# Designing a minibinder for NMN aminohydrolase

The target is NMN aminohydrolase from Alphaproteobacteria.

Target sequence: MADIEFTRIDRDLVVHAKAVLDLCRGLGLRVVTAESCTGGLVAAVLTEAPGSSETIEGGFVTYSNDAKQSAIGVPEALILAHGAVSEPVARAMAEGALAHSLADVAVAITGIAGPGGGSEAKPVGLVHFAAARRGVVTRHVERLFGDLGRGVIRRRSVEQALDLLAEIARQPLVA

Starting binder: MSELERNLYEALREVHRSGEPMDPERAARLLAERAGMSEEAALARVRRFKRRADRYLERRGAQ

The predicted pose of the binder on its target:
């Protein structure tokens, strides 16, 4: 098992995060995250970018199903009906993070980074994303990354979360 | 919460703890055992739960 290197966040991710933060700052939007399989990596990448303190409101790491309920109000019925790695739960996580913070936009990530936890119906590499913003319809993205390894799946999840944040930030308030 | 509703949630939690996808027939068998009811009646109850959970997403997504 490879050691974690705390002093090294991929430069490409930081550049990507900076672009997203610059966009949100220009629009007056504060950002919150709700992470499960990424373990806080989206927030870590966002907070590594210069000027992030003006734009990042905070982040929730809701790794357990109980934390999804207690921290950001994800209804237990959704978890029981659909599983934690699902579109309904991803949407509820994003909307819950907004409701439990002062942020203007939220991104949520729930998935199966592996090496275990997959099944035929929900294989390793399945990740659901949602982004929520007041006055905008919540967006959802599903990715089937494949069993590429925990680190690769988590990195690609960070990239997708950053893209989705930018997408929701660009939506007009009047659809 | 009614006793039937408590039994339903306990059956659903048991299926969830197994790590397998929610399967209405499996949840219904567990509910039937816990509540002393037919599997057919239990399945109808589990399927109503699932429909309500599905509509919850639709209504929130329409806002």
């Amino acid at each position: 098992m490879a050691d974690i290197e705390f002093t090294r966040i991929d430069r490409d991710l930081v550049v990507h995060a900076k672009a997203v933060l610059d966009l949100c700052r220009g629009l007056g939007l504060r950002v919150v995250t709700a992470e499960s399989c990424t373990g806080g990596l989206v927030a870590a990448v966002l907070t590594e970018a210069p000027g992030s303190s003006e734009t990042i409101e905070g982040g929730f790491v809701t790794y357990s199903n109980d934390a999804k309920q207690s921290a950001i109000g994800v209804p237990e019925a959704l978890i029981l009906a659909h599983g934690a790695v699902s579109e309904p739960v991803a949407r509820a996580m994003a909307e819950g993070a907004l409701a439990h913070s002062l942020a203007d936009v939220a991104v949520a990530i729930t998935g199966i980074a592996g090496p275990g936890g997959g099944s035929e119906a929900k294989p390793v590499g399945l990740v659901h994303f949602a982004a929520a913003r007041r006055g905008v319809v919540t967006r959802h993205v599903e990715r089937l990354f494949g069993d590429l390894g925990r680190g690769v799946i988590r990195r690609r999840s960070v990239e997708q979360a950053l893209d989705l944040l930018a997408e929701i930030a660009r939506q007009p308030l009047v659809a | 919460m009614s006793e039937l509703e408590r039994n339903l949630y306990e059956a659903l939690r048991e299926v969830h703890r197994s790590g397998e996808p929610m399967d209405p027939e499996r949840a219904a068998r567990l509910l039937a055992e816990r509540a002393g009811m037919s599997e057919e009646a239990a399945l109808a109850r589990v399927r109503r739960f699932k429909r309500r959970a599905d509509r919850y997403l639709e209504r929130r997504g329409a806002q």

All structures and binding changes here are computed predictions, not measurements.

## The binder's third helix

Problem: Binder His16 hydrogen-bonds to target Asn65 and rests on Leu80, while binder Ala53 grazes target Ala77, Leu78, Ala81 and His82. Does His16Gln+Ala53Val help or harm binding?

Solution: It helps predicted binding, and this candidate becomes the reference, the design that later mutations build on. Gln16 loses the hydrogen bond, but Val53 settles against target Ala77, Leu78 and Ala81. Fuller hydrophobic packing may be responsible, though neither mutation is tested alone.

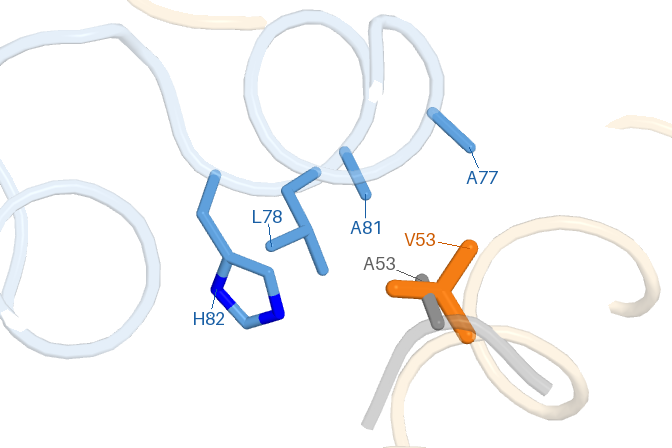
Ala53Val (old side chain gray, new orange) beside target Ala77, Leu78, Ala81 and His82 (blue). In every panel, a dashed line is a polar contact in that particular model; some don't hold up in repeat predictions, and the text doesn't count them.

Problem: Leu57 touches target Leu78 and Pro88; Ala62 has no steady partner. How would you rate Leu57Val+Ala62Leu?

Solution: The predicted gain is large, and both mutations are kept. Val57 retains only target Pro88, while Leu62 reaches target Pro88, Arg91 and Ala92, plausibly extending the buried surface.

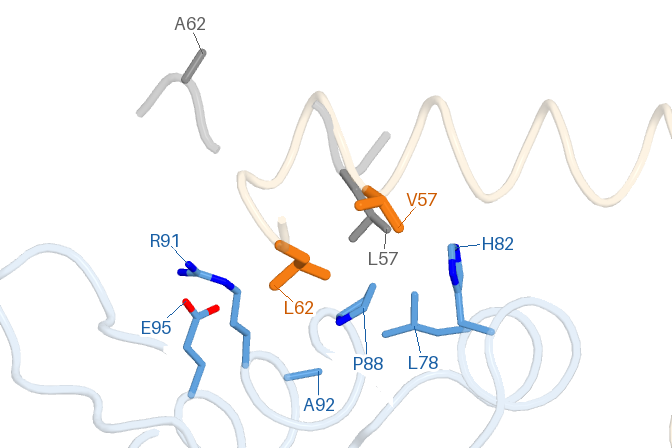
Leu57Val+Ala62Leu with target Leu78, Pro88, Arg91 and Ala92.

Problem: Loop residue Met22 brushes target Leu80 and Ala81, and Lys50 leans on that alanine. With Met22Ala+Lys50Arg, is binding predicted to drop?

Solution: Yes, so the reference stays. Local contacts change little and explain little, although Leu62 leaves target Pro88.

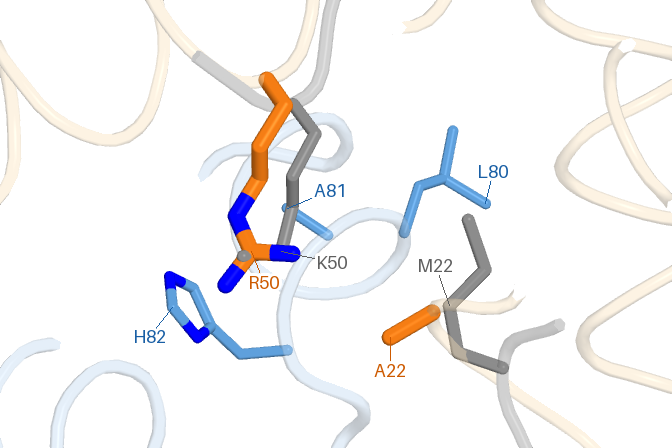
Met22Ala+Lys50Arg near target Leu80, Ala81 and His82.

Problem: Phe49 lies against target Ala77 and Ala81, sharing the latter with Lys50. Does Phe49Met+Lys50Arg compromise binding?

Solution: Yes, predicted binding suffers badly. No reliable bound arrangement emerges; flexible methionine may substitute poorly for a broad, rigid ring.

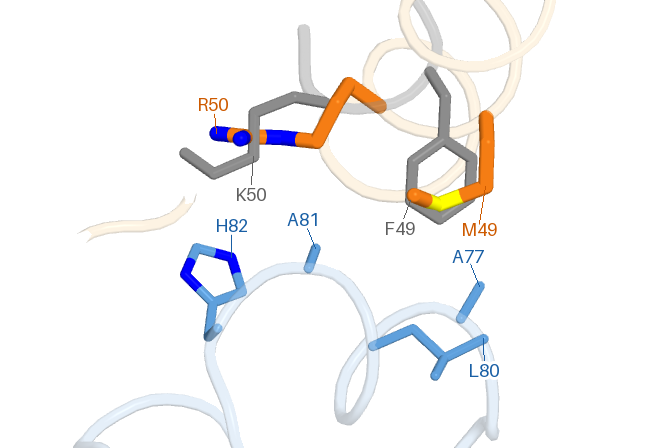
Phe49Met+Lys50Arg with target Ala77, Leu80, Ala81 and His82.

Problem: Phe49 covers the same target alanines, and Leu62 meets target Pro88, Arg91 and Ala92. How would Phe49Ile+Leu62Met change engagement?

Solution: Modelled engagement weakens greatly, leaving the binder's placement uncertain. Both replacements are hydrophobic, which suggests that shape matters too.

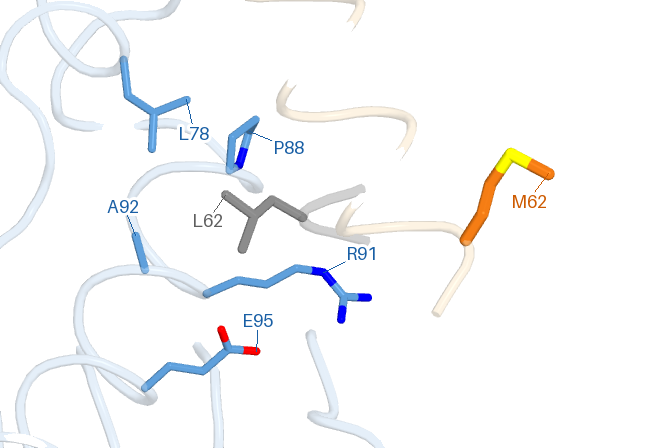
Leu62Met overlaid on the reference pose, near target Pro88, Arg91 and Ala92.

## Around the target's Glu76 to His82 stretch

Problem: Loop residue Pro21 skims target Ser119, and Lys50 contacts target Ala81. Is Pro21Asp+Lys50Ala helpful or harmful?

Solution: It is predicted to be very harmful. Asp21 touches target Gly83 and forms a salt bridge with Lys122, but Ala50 loses contact, and the binder's third helix gives up packing at target Pro75, Pro88 and Arg91. Those losses apparently outweigh the new charge pair.

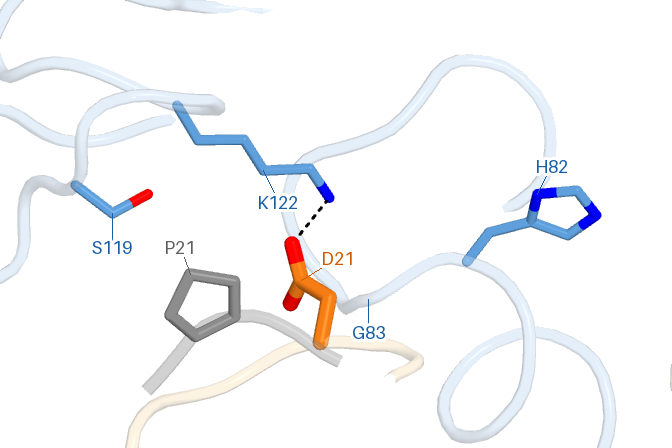
Pro21Asp with target Gly83, Ser119 and Lys122.

Problem: Lys50 rests on target Ala81, and Leu62 on the target's Pro88 patch. Does Lys50Tyr+Leu62Asn help, hurt or do neither?

Solution: It hurts predicted binding severely, with no dependable complex. A bulky ring may crowd one site while polar asparagine suits the other poorly.

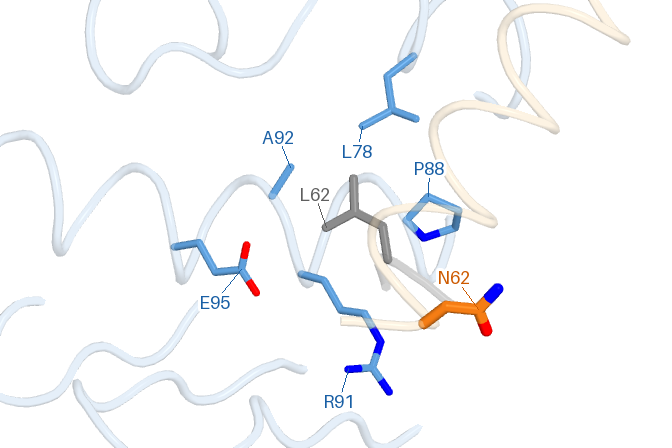
Leu62Asn overlaid on the reference pose, beside target Pro88, Arg91 and Ala92.

Problem: Arg13, in the first helix, forms a salt bridge with target Glu76; Phe49 covers target Ala77 and Ala81. Should binding fall with Arg13Met+Phe49Tyr?

Solution: Yes, a steep fall is predicted, and the docking is unresolved. Removing the charge or bringing a hydroxyl to a nonpolar surface could each be costly.

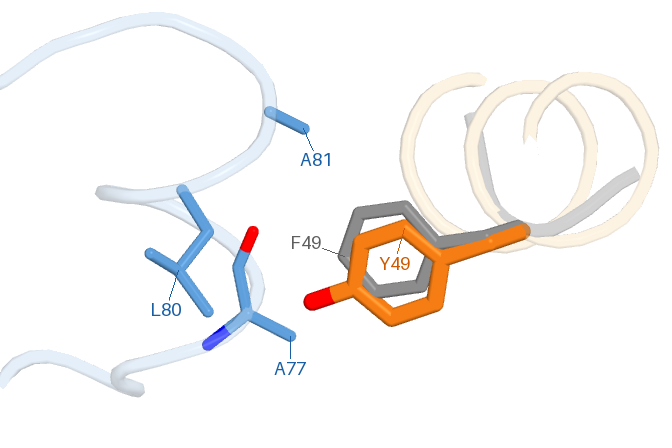
Phe49Tyr placed on the reference pose, with target Ala77, Leu80 and Ala81.

Problem: Tyr9 touches target Glu76 and Leu80, and Arg13 pairs with that glutamate. Met22 grazes target Leu80 and Ala81, while Val53 meets target Ala77, Leu78 and Ala81. Is binding compromised by Tyr9Gly+Arg13Lys+Met22Tyr+Val53Leu?

Solution: Yes, heavily, in the prediction. Glycine removes packing and can loosen the first helix, but with four mutations and no trustworthy structure, the cause remains open.

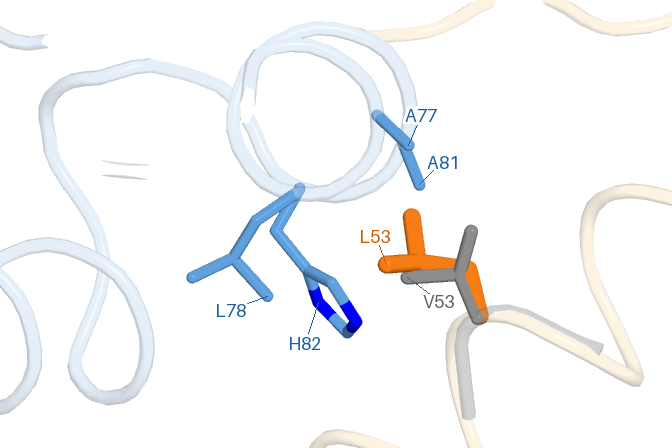
Val53Leu overlaid on the reference pose, among target Ala77, Leu78, Ala81 and His82.

## The binder's loop and C-terminal end

Problem: Glu14, in the first helix, makes no steady contact, and terminal Gln63 brushes target Glu87 and Arg91. What does Glu14Ala+Gln63Ile do to engagement?

Solution: It strengthens predicted engagement, giving a new reference. Ala14 remains uninvolved, while Ile63 lies against target Glu87 and Pro88. In the loop, the Gly19 backbone hydrogen-bonds to target Lys122, Glu20 bonds to target Ser119, and Pro21 meets target His82. Either region could contribute.

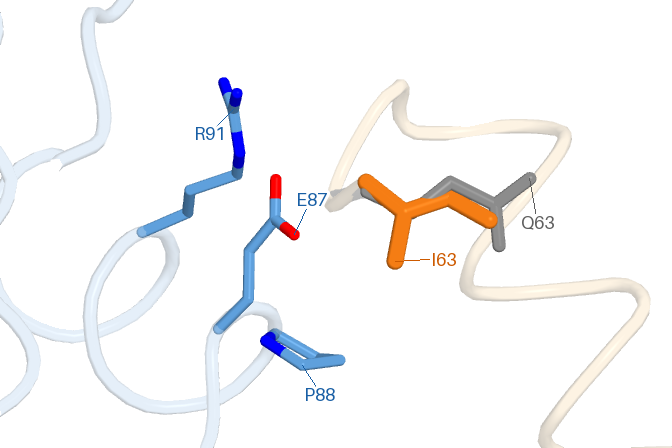
Gln63Ile with target Glu87, Pro88 and Arg91.

Problem: Lys50 sits on target Ala81, and Ile63 on target Glu87 and Pro88. Does Lys50Phe+Ile63Gln help or harm?

Solution: It greatly harms computed binding, and no convincing fit appears. Together with the earlier tyrosine, this hints that rings suit position 50 poorly, though neither is tested alone.

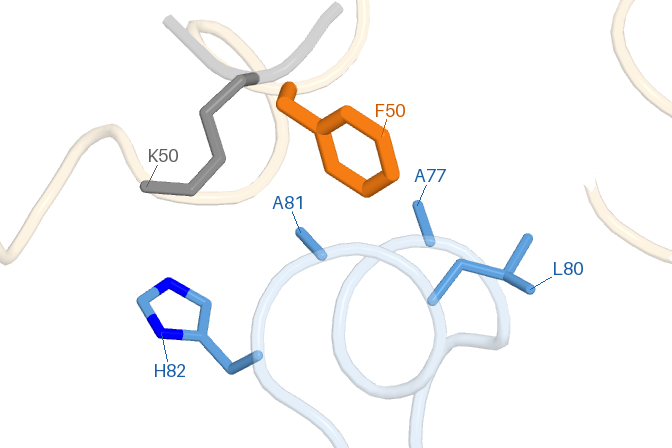
Lys50Phe overlaid on the reference pose, near target Ala81 and His82.

Problem: Met22 now holds target Leu80 through packing and a backbone hydrogen bond; Ile63 touches target Glu87 and Pro88. How does Met22Ala+Ile63Gln rate?

Solution: It is predicted to hurt considerably. Both positions disengage, the binder shifts, and its loop loses the recently gained contacts with target His82, Ser119 and Lys122. The old side chains may steady this particular reference.

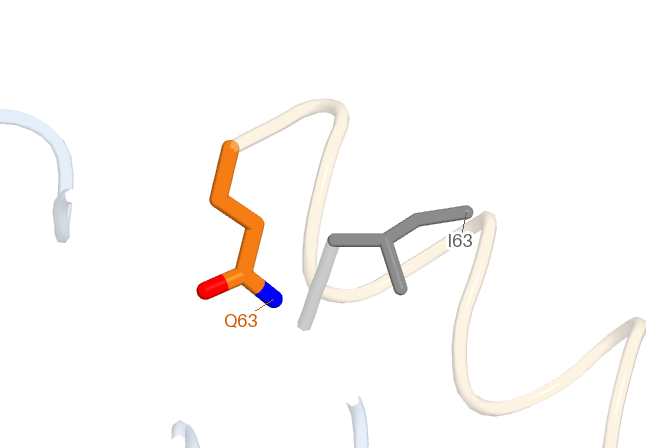
Ile63Gln, with the old binder superposed on the new pose and no target residue near enough to draw.

Problem: Glu20 hydrogen-bonds to target Ser119 and touches Lys122; Leu62 contacts target Pro88 and Arg91. Would Glu20Asp+Leu62Ala lower binding?

Solution: Yes, a sharp drop is predicted, without a credible binding mode. The shortened side chains may fail to reach their partners.

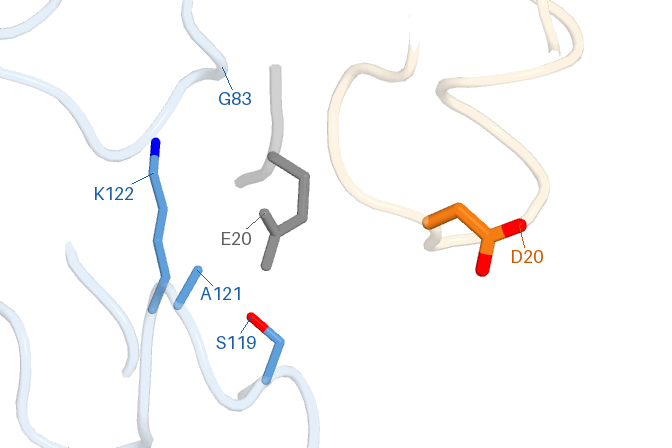
Glu20Asp placed on the reference pose, near target Ser119 and Lys122.

Problem: Met22 grips target Leu80, and third-helix Asp54 hydrogen-bonds to target His82. Does Met22Gln+Asp54Met compromise binding?

Solution: Yes, modelled binding declines. Both new residues merely graze their partners, and loop contacts with target His82, Ser119 and Lys122 are lost. New hydrogen bonds to target Asn65 and Ala81 seem insufficient compensation.

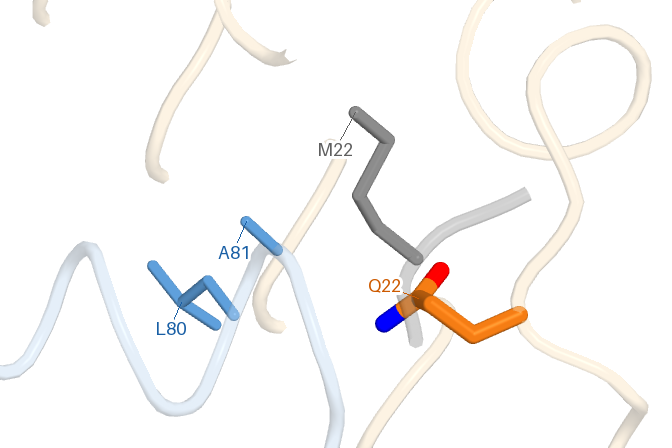
Met22Gln beside target Leu80 and Ala81.

Problem: Ser18 skims target Asn65 and Ala84, Met22 holds target Leu80, Tyr56 rests on target Pro75, and Ile63 meets target Glu87 and Pro88. How would Ser18Gly+Met22Ala+Tyr56Trp+Ile63Gln alter engagement?

Solution: Predicted engagement strengthens, and this candidate becomes the reference. Gln16 and the Gly18 backbone hydrogen-bond to target Asn65, Ala22 keeps the backbone bond to target Leu80, Trp56 covers target Leu78, and Gln63 disengages. Since Met22Ala+Ile63Gln fares badly by itself, credit goes to Ser18Gly, Tyr56Trp or both. Glycine may let the loop settle, while tryptophan offers a broader nonpolar face.

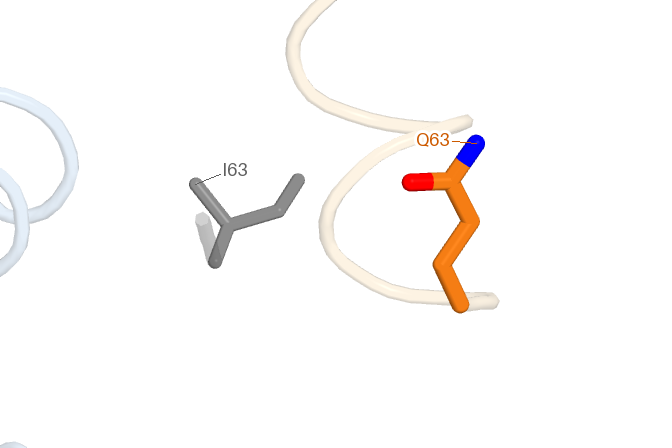
Ile63Gln, with the old binder overlaid on the new pose and no target residue within drawing range.

## The binder's first helix and its neighbors

Problem: Arg13 pairs with target Glu76, and Phe49 spans target Ala77, Leu80 and Ala81. Does Arg13Lys+Phe49Arg help or harm?

Solution: The predicted harm is large, and the binder cannot be placed reliably. A charge probably suits this hydrophobic patch poorly, though lysine may share the blame.

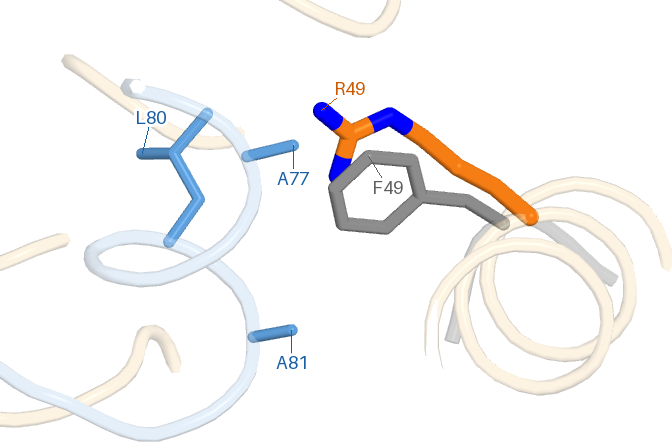
Phe49Arg overlaid on the reference pose, with target Ala77, Leu80 and Ala81.

Problem: Arg13 bridges to target Glu76, and Ala22 bonds to the backbone of target Leu80. Is Arg13Lys+Ala22Val helpful, harmful or neutral?

Solution: It is very harmful to predicted binding. Both interactions survive and both side chains add packing against target Leu80, while Pro21 leaves target Ala81. These contacts do not explain so large a loss.

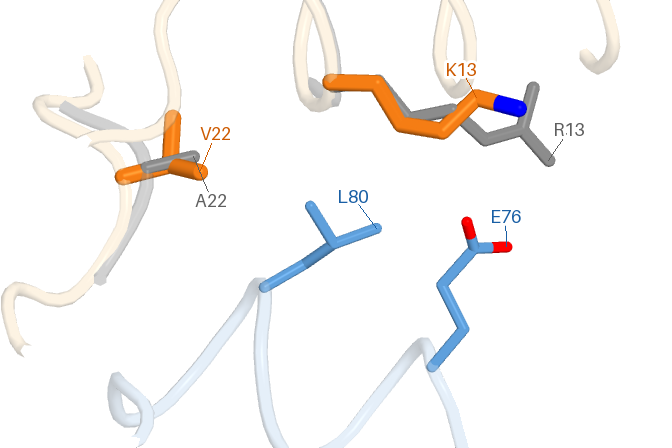
Arg13Lys+Ala22Val with target Glu76 and Leu80.

Problem: Tyr9 contacts target Leu80, Glu20 target Ser119 and Lys122, Pro21 target Ala81 and His82, and Val57 target Pro88. Is binding expected to drop with Tyr9Asn+Glu20Tyr+Pro21Asp+Val57Ile?

Solution: Yes, a large drop is expected, with no clear bound structure. Lost aromatic packing and a disturbed loop are both possible causes.

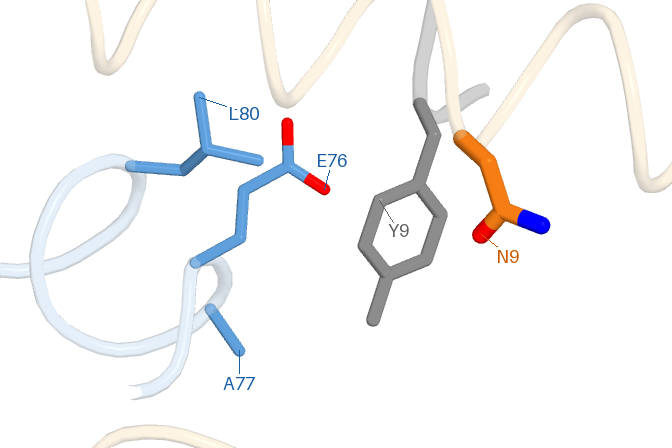
Tyr9Asn placed on the reference pose, near target Glu76, Ala77 and Leu80.

## The whole interface

The best candidate is the reference established by Ser18Gly+Met22Ala+Tyr56Trp+Ile63Gln. It is predicted to bind far better than the start, from which it differs by His16Gln+Ala53Val, Leu57Val+Ala62Leu, Glu14Ala and Ser18Gly+Met22Ala+Tyr56Trp.

Final binder: MSELERNLYEALRAVQRGGEPADPERAARLLAERAGMSEEAALARVRRFKRRVDRWVERRGLQ

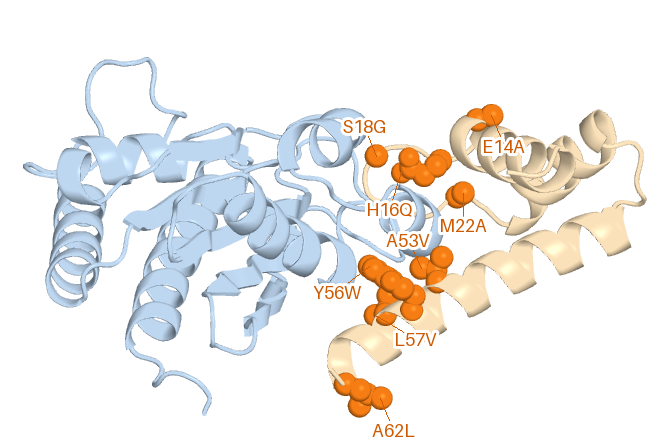
The final complex, with the target pale blue, the binder pale orange and side chains that differ from the start as orange spheres.

The predictions favor hydrophobic cover for target Ala77, Leu78, Leu80 and Ala81, supplied by binder Tyr9, Leu12, Phe49, Val53 and Trp56 and by the long side chain of Lys50. Val57 extends this cover to target Pro88. Around it, they favor salt bridges from Arg13 to target Glu76 and Arg60 to target Glu95, plus hydrogen bonds from Gln16, Glu20 and Asp54 to target Asn65, Ser119 and His82, respectively. In the loop, small Gly18, Gly19 and Ala22 bond through their backbones, while Pro21 provides packing.

The predictions disfavor every candidate that replaces binder Tyr9, Arg13, Glu20, Pro21, Phe49, Lys50, Asp54 or Leu62, even conservatively, although those mutations always come with others. They favor keeping these residues over trading established packing for a new polar contact.